# Fitting a nanobody to a Nocardia EndoU domain

A lone phenylalanine lay in a loop at the binding site, beside a helix bearing several isoleucines and a strand with exposed backbone. The target was an EndoU domain-containing protein from Nocardia, possibly just one domain of it, and the binder was a nanobody. All structures and binding changes described here were computational predictions rather than observations.

Target sequence: MPNKTEFPDTDDWEDDKIIDRIVDVAKNPDQPPVLQDNGNWKVNGTRNGVQIEVIVAPDGSVVTGYPIGGEGVVRNDANGDPIK

Starting nanobody: EVQLVESGGGLVQPGGSLRLSCTTSTSISVFNTVGWYRQAPGKQRELVASITSSGSTDYADSMKGRFTISRDNARNTVFLEMNNLTTEDTAVYYCNARLAIGGDSSLDYWGQGTQVTVSS

In silico complex, binder last:
């Protein structure tokens, strides 16, 4: 998938783990939240070797969460090919 | 484990109303989209209504004006108010909770379904 990242495909990153860690980053970010132009908050945290970015609405609900780097994360270039 | 439990289905006469509820075992606010799908015998599962964490709603065309989706984050519950029901609304209604997790990937959780039967 072009310019996309994916969580590791391992037992340590099964669905329940992904959602738990996204929620934990939303509540306990590693750095101060950054306000986006659209009014949502961007927060970041590293969990189990993966840097996670979470977008949070003003009421505290999660909009999305995705990996931006780390162990086992697959990054893809503009052509959709994995960056090694 | 995330679990979704539907309730409120049953038998109702044409023109009647029902309110479906779906309660999640995890805080509902962690899902960017929750909603209702239905499947009648011999047909494909189809979207009925969805609501985002920001409150934006989406309804299938045939449900507009008759059905209302809402969410109660404090009770971890999503509701579907169904009015002016017809026999064509007879189906199993499924709750869905979704979180986009990057790329084209999402986490999707489904309930076991609740039967709605519209009959004289």
């Amino acid at each position: 998938m072009p310019n996309k990242t994916e969580f590791p495909d391992t037992d340590d990153w099964e669905d329940d783990k992904i959602i738990d860690r996204i929620v934990d980053v939303a509540k306990n970010p590693d750095q101060p939240p950054v306000l986006q132009d659209n009014g949502n908050w961007k927060v970041n945290g590293t969990r189990n070797g993966v840097q996670i970015e979470v977008i949070v609405a003003p009421d505290g609900s999660v909009v999305t969460g995705y990996p931006i780097g780390g162990e086992g994360v697959v990054r893809n270039d503009a052509n959709g090919d994995p960056i090694k | 484990e995330v679990q979704l439990v539907e309730s409120g289905g049953g038998l109702v006469q044409p023109g009647g109303s029902l309110r479906l509820s779906c309660t999640t075992s995890t805080s509902i606010s962690v899902f960017n989209t929750v909603g209702w799908y239905r499947q009648a015998p011999g047909k494909q599962r189809e979207l009925v209504a969805s609501i985002t964490s920001s409150g934006s709603t989406d309804y299938a065309d045939s449900m507009k004006g008759r059905f209302t989706i809402s969410r109660d984050n404090a009770r971890n519950t999503v509701f579907l108010e169904m009015n002016n029901l017809t026999t064509e609304d007879t189906a199993v209604y499924y709750c869905n909770a979704r979180l986009a997790i990057g790329g084209d990937s999402s986490l999707d959780y489904w309930g076991q379904g609740t039967q709605v039967t519209v009959s004289s």

Numbering ran sequentially along each chain, without an antibody scheme. Initially, the binder's V30, F31, L99, I101 and L107 covered the target helix, while S29 and A100 made backbone hydrogen bonds to the target's V62, T64 and G65. Each round was compared with the incumbent, the best design up to that point.

## Round 1: S53G

For the S53G variant, the predicted strength of binding persisted. S53, in CDR2, only grazed the target's D59, S61, V62 and V63, and glycine still brushed D59 and S61. The binder's I101 also lost its packing against target I18. The serine apparently contributed little, and the starting design remained the incumbent.

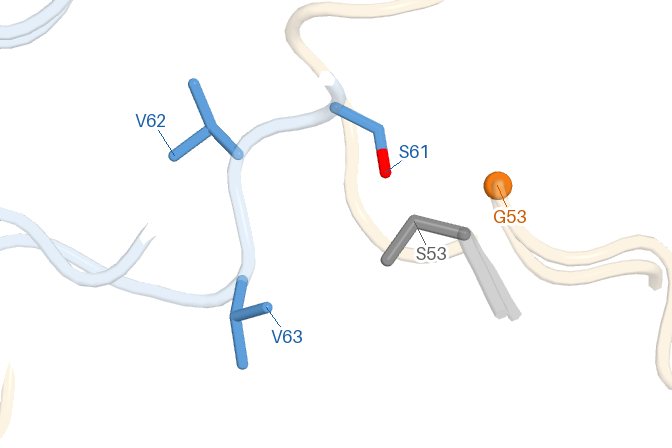
S53G near target S61, V62 and V63, with the old side chain gray, the new one orange and the target's residues blue. Here and below, any dashes link polar atoms that lie close in one sampled model; the text counts only contacts that most of the models share.

## Round 2: L99Y

The L99Y variant lost much of its predicted affinity and was discarded. L99, in CDR3, had rested against I22 of the target helix, whereas the variant could not be placed reliably. A rigid ring with a polar hydroxyl probably fitted this nonpolar spot poorly.

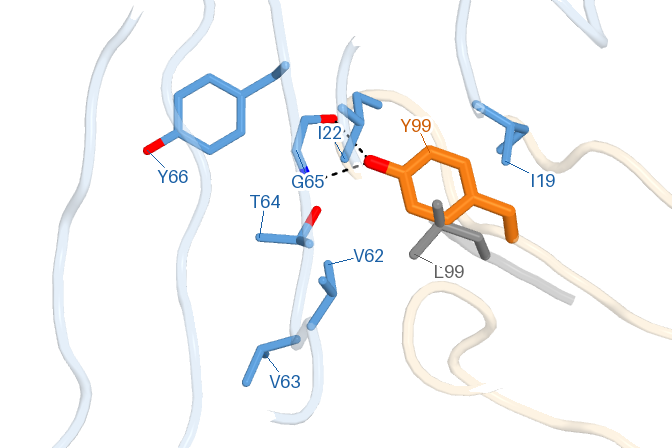
L99Y with target I19, I22 and V62 through Y66.

## Round 3: S53K, A100V and G103F

When S53K, A100V and G103F were made together, predicted binding went down sharply. In CDR3, A100 had hydrogen-bonded to the target strand, and G103 had skimmed the target's M1, K4 and T5. All three side chains grew, but with no dependable model of the complex, none could be singled out. The set was dropped.

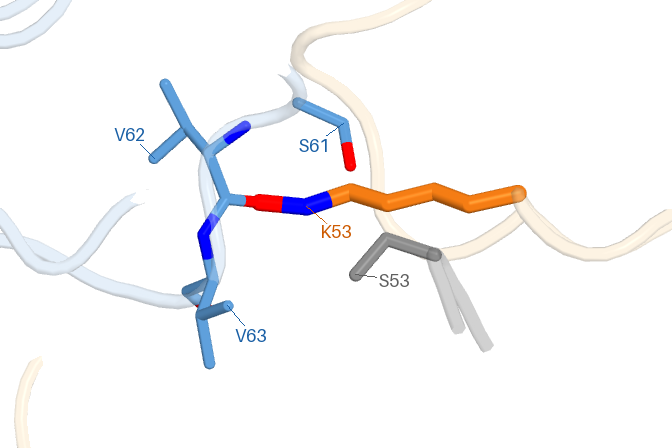
S53K beside target S61, V62 and V63.

## Round 4: D104E

The D104E variant showed essentially unchanged binding in the prediction. Both acids lay against the target's M1 at this CDR3 position, although the binder's I101 again slipped off target I18. The extra methylene seemed to offer nothing new, and D104 stayed.

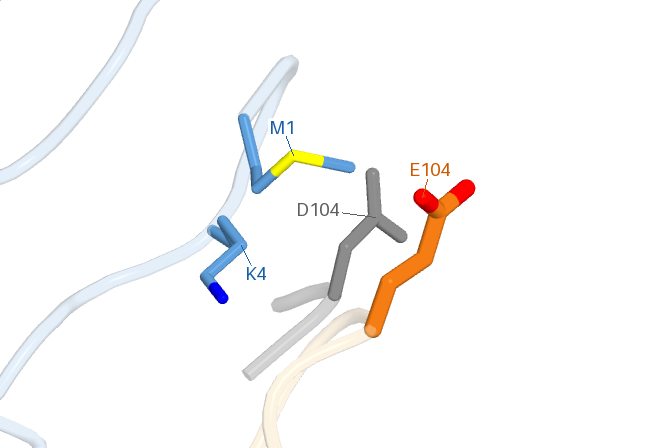
D104E with target M1 and K4.

## Round 5: V30S, S53N and L107T

For the variant combining V30S, S53N and L107T, the computed strength of binding shrank greatly. V30, in CDR1, had touched the target's I19 and V23, and L107, in CDR3, had covered its D15, I18 and I19. No trustworthy complex emerged. Smaller, polar residues may have left the helix poorly covered, though the mutations were not separated. None was kept.

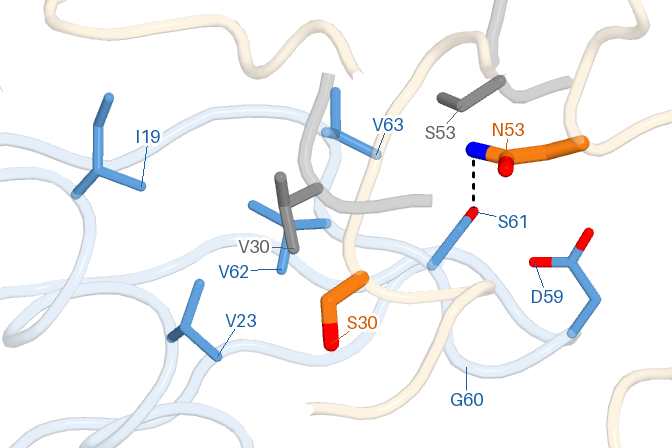
V30S and S53N with target I19, V23 and D59 through V63.

## Round 6: L107N

The L107N variant lost a great deal of predicted affinity and was rejected. Its position on the target became uncertain. Asparagine approaches leucine in size, but its amide needs hydrogen-bond partners that the side chains of target I18 and I19 cannot supply, suggesting that this position needed hydrocarbon.

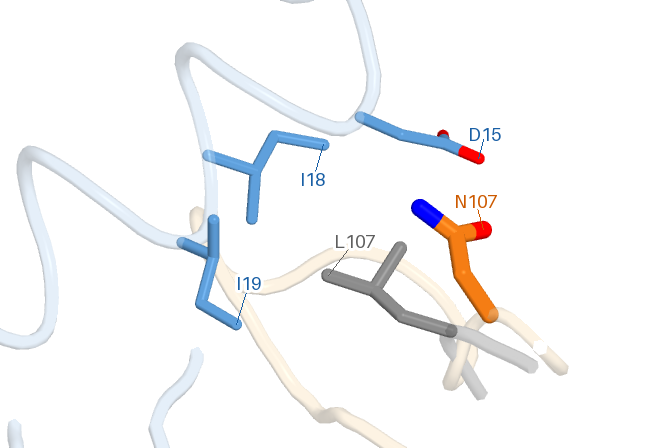
L107N near target D15, I18 and I19, with the variant laid onto the earlier design's pose.

## Round 7: V30I, L99F and G102W

With V30I, L99F and G102W in the binder, predicted binding fell steeply. V30 and L99 had met the target helix, while G102, in CDR3, had lightly touched target T5 and T64 through Y66. The variant had no convincing placement. Crowding was plausible because every replacement was larger, but its source was unresolved, and the incumbent stood.

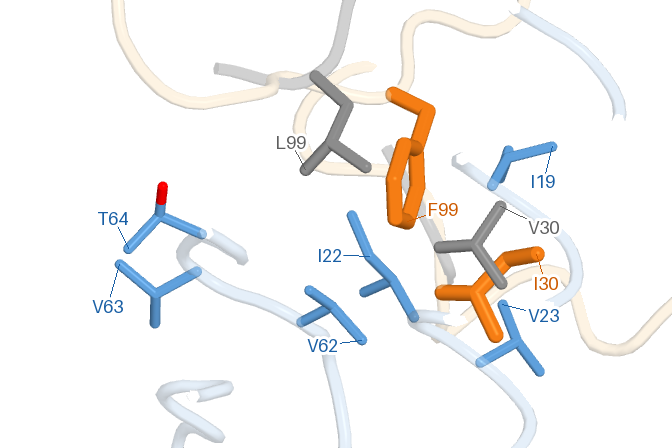
L99F and V30I with target I19, I22, V23 and V62 through T64.

## Round 8: I101M

The I101M variant showed far poorer predicted binding and was set aside. I101 had nestled against the target's F7 and I18; with methionine, the complex could not be modelled with confidence. Both residues are hydrophobic, so the compact, branched shape of isoleucine probably mattered.

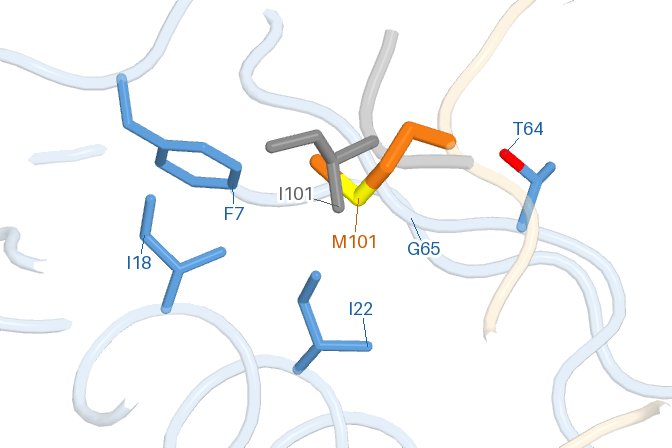
I101M among target F7, I18, I22, T64 and G65.

## Round 9: S53F, A100L and L107T

For the variant carrying S53F, A100L and L107T, the expected strength of binding dropped heavily. No reliable arrangement replaced the old contacts of A100 with the target strand and L107 with its helix. A polar residue at 107 was suspect after L107N, but the added bulk at 53 or 100 could also have contributed. All three were abandoned.

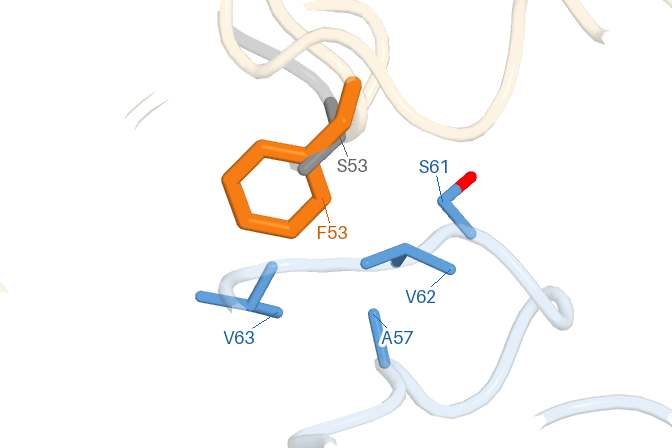
S53F near target A57, S61, V62 and V63.

## Round 10: A100E

The A100E variant kept its predicted affinity without displacing the incumbent. Like alanine, glutamate hydrogen-bonded through its backbone to the target's T64 and G65. Because these bonds used the binder's main chain, a longer, charged side chain could apparently be accommodated.

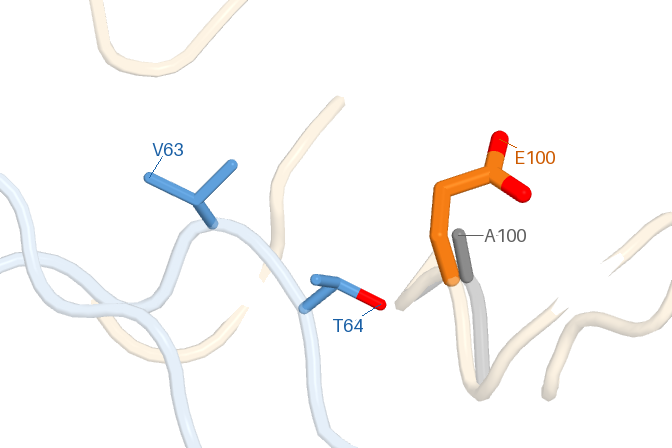
A100E beside target V63 and T64.

## Round 11: V30D

When V30D was introduced, predicted binding went up, and the variant became the incumbent. Valine had touched the target's I19 and V23, whereas aspartate retained only V23. Reduced packing did not explain the gain. A negative charge may have suited K27, one helical turn beyond V23 on the target, although no salt bridge was evident at this stage.

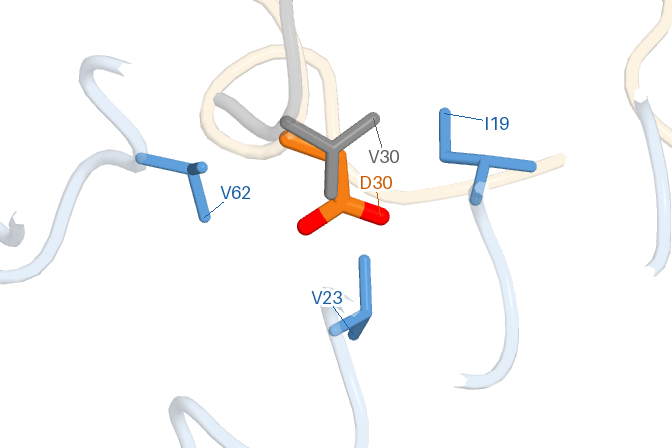
V30D with target I19, V23 and V62.

## Round 12: D30L

The D30L variant showed much poorer computed binding, so D30 was retained. Aspartate had sat against target V23, while leucine left the binder without a credible placement. Despite its nonpolar neighbours, this position seemed to prefer a short acid to more hydrocarbon.

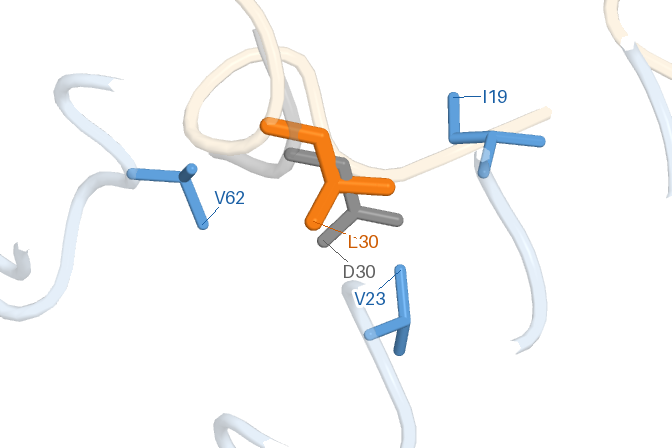
D30L with target I19, V23 and V62.

## Round 13: G102I

For the G102I variant, the predicted strength of binding shrank drastically. Glycine had only skirted the target's T64, G65 and Y66, and the isoleucine variant could not be positioned reliably. The loop may have needed glycine's small size or backbone freedom, which would also fit the loss in the set containing G102W. Glycine stayed.

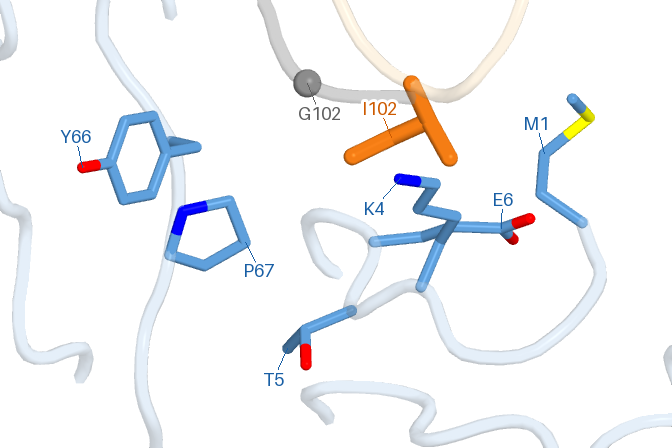
G102I near target M1, K4, T5, E6, Y66 and P67, with the variant laid onto the earlier design's pose.

## Round 14: Y109A

The Y109A variant gained predicted affinity and became the incumbent. Y109, in CDR3, had hydrogen-bonded to target D16, whereas alanine merely brushed target I19. Elsewhere, the binder's V2 gained a backbone hydrogen bond to target D20, and both V2 and T26 settled against target V23. The binder's N32, L99 and I101 lost packing against target V63, V62 and F7, respectively. Removing the ring seemingly let the nanobody reseat itself, outweighing the lost contacts.

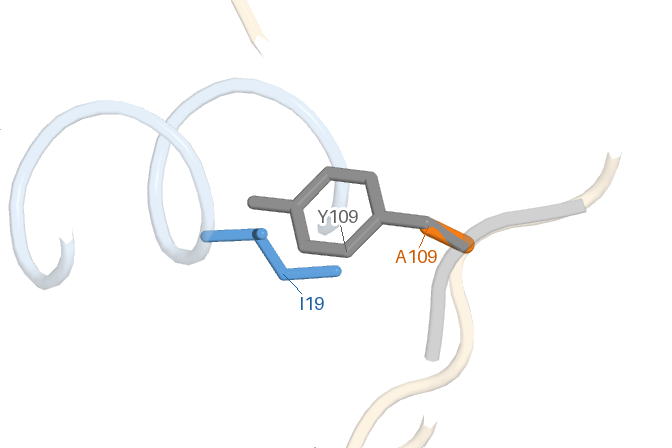
Y109A near target I19, with the old binder laid onto the new pose.

## Round 15: A100Y

With A100Y added, predicted binding stayed put, and the incumbent was unchanged. Tyrosine preserved the backbone hydrogen bonds to target T64 and G65. As with glutamate, the main chain appeared to do the work, with the larger side chain adding little.

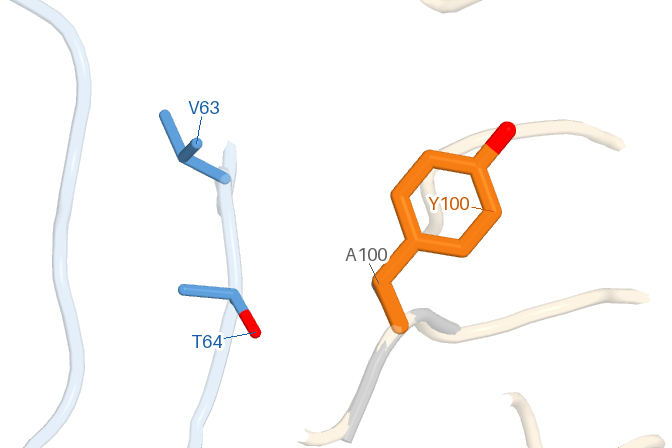
A100Y beside target V63 and T64.

## Round 16: L107F

The L107F variant showed far weaker predicted binding and was not adopted. Leucine had fitted against the target's D15, I18 and I19, but phenylalanine yielded no dependable complex. Taken with L107N, this suggested a need for both nonpolar character and a modest, aliphatic shape.

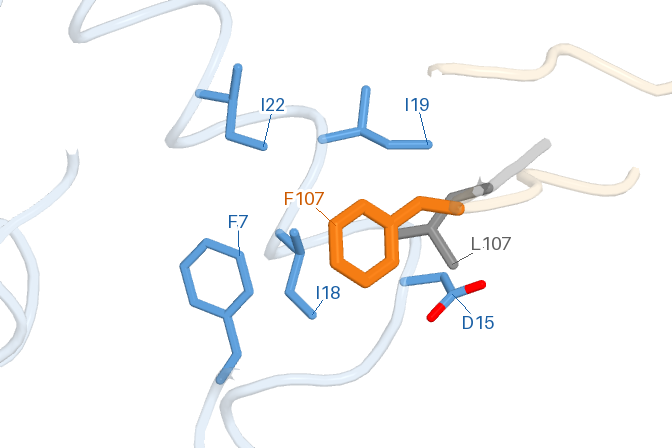
L107F among target F7, D15, I18, I19 and I22.

## Round 17: N32S, A100Y and L107I

For the variant joining N32S, A100Y and L107I, the predicted strength of binding grew, and all three entered the incumbent. In CDR1, N32 had hydrogen-bonded to the backbone of target V62 and V63; serine kept the bond to V63. Y100 maintained the strand bonds, and I107 covered the same helix residues as leucine. The binder's I101 regained target F7, while V2 and T26 lost the contacts acquired in round 14. Since A100Y alone had been neutral, the gain probably involved N32S, L107I or the combination.

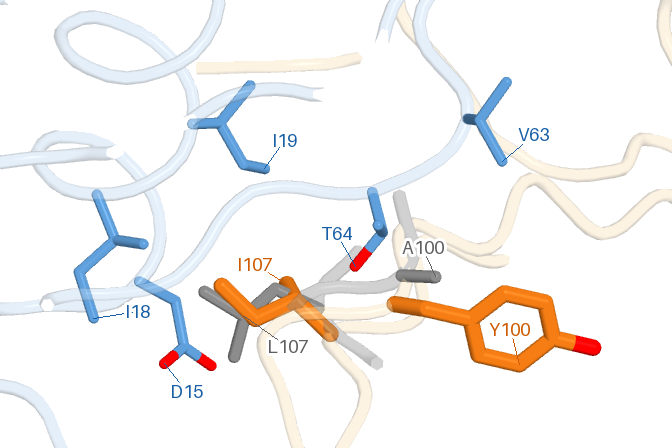
L107I and A100Y with target D15, I18, I19, V63 and T64.

## Round 18: S29Y

The S29Y variant roughly kept its predicted affinity, so S29 remained. Both residues at this CDR1 position lay against target S61 and paired with the backbone of V62. Tyrosine also reached target D59, and the binder's L99 picked up target V62, but the incumbent's salt bridge between binder D30 and target K27 disappeared. These gains and losses may have cancelled.

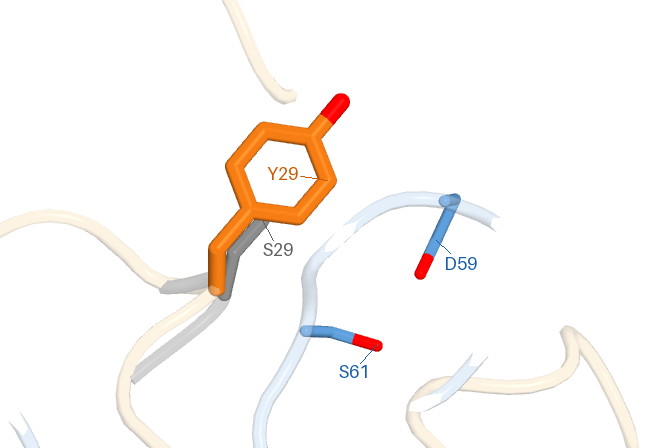
S29Y beside target D59 and S61.

## The resulting design

The round 17 design was the best overall. It carried V30D, N32S, A100Y, L107I and Y109A, had a confidently modelled interface, and was predicted to bind far better than the starting nanobody.

Final sequence: EVQLVESGGGLVQPGGSLRLSCTTSTSISDFSTVGWYRQAPGKQRELVASITSSGSTDYADSMKGRFTISRDNARNTVFLEMNNLTTEDTAVYYCNARLYIGGDSSIDAWGQGTQVTVSS

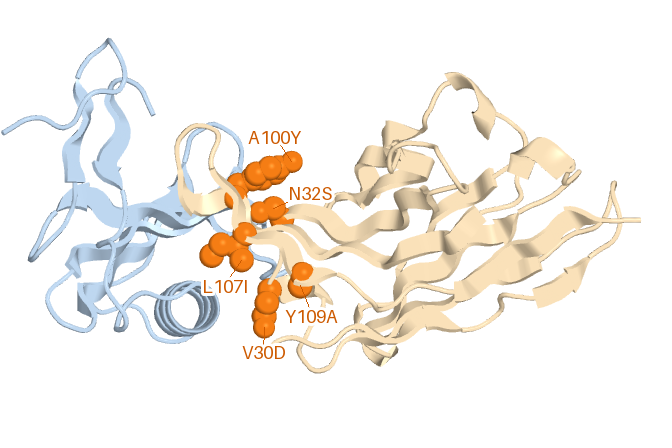
The whole final complex, with the target pale blue, the binder pale orange and the side chains that differ from the start as orange spheres.

## What the target wanted

The predictions favored medium-sized aliphatic side chains against the target's hydrophobic patch: binder L99 on I19 and I22, I101 on F7, and isoleucine or leucine at 107 on D15, I18 and I19. They disfavored aromatic rings at 99 and 107, a polar residue at 107, and methionine at 101.

Along the target's V62 to G65 stretch, they favored hydrogen bonds from the backbones of binder positions 29 and 100 and from a small polar residue at 32. Serine or tyrosine served at 29, and alanine, glutamate or tyrosine at 100. At 104, either acid could rest on target M1.

Finally, the predictions favored aspartate over valine or leucine at binder position 30, beside target V23 and K27. They also favored avoiding bulk at 102 and 109, where glycine and alanine did best despite hardly touching the target.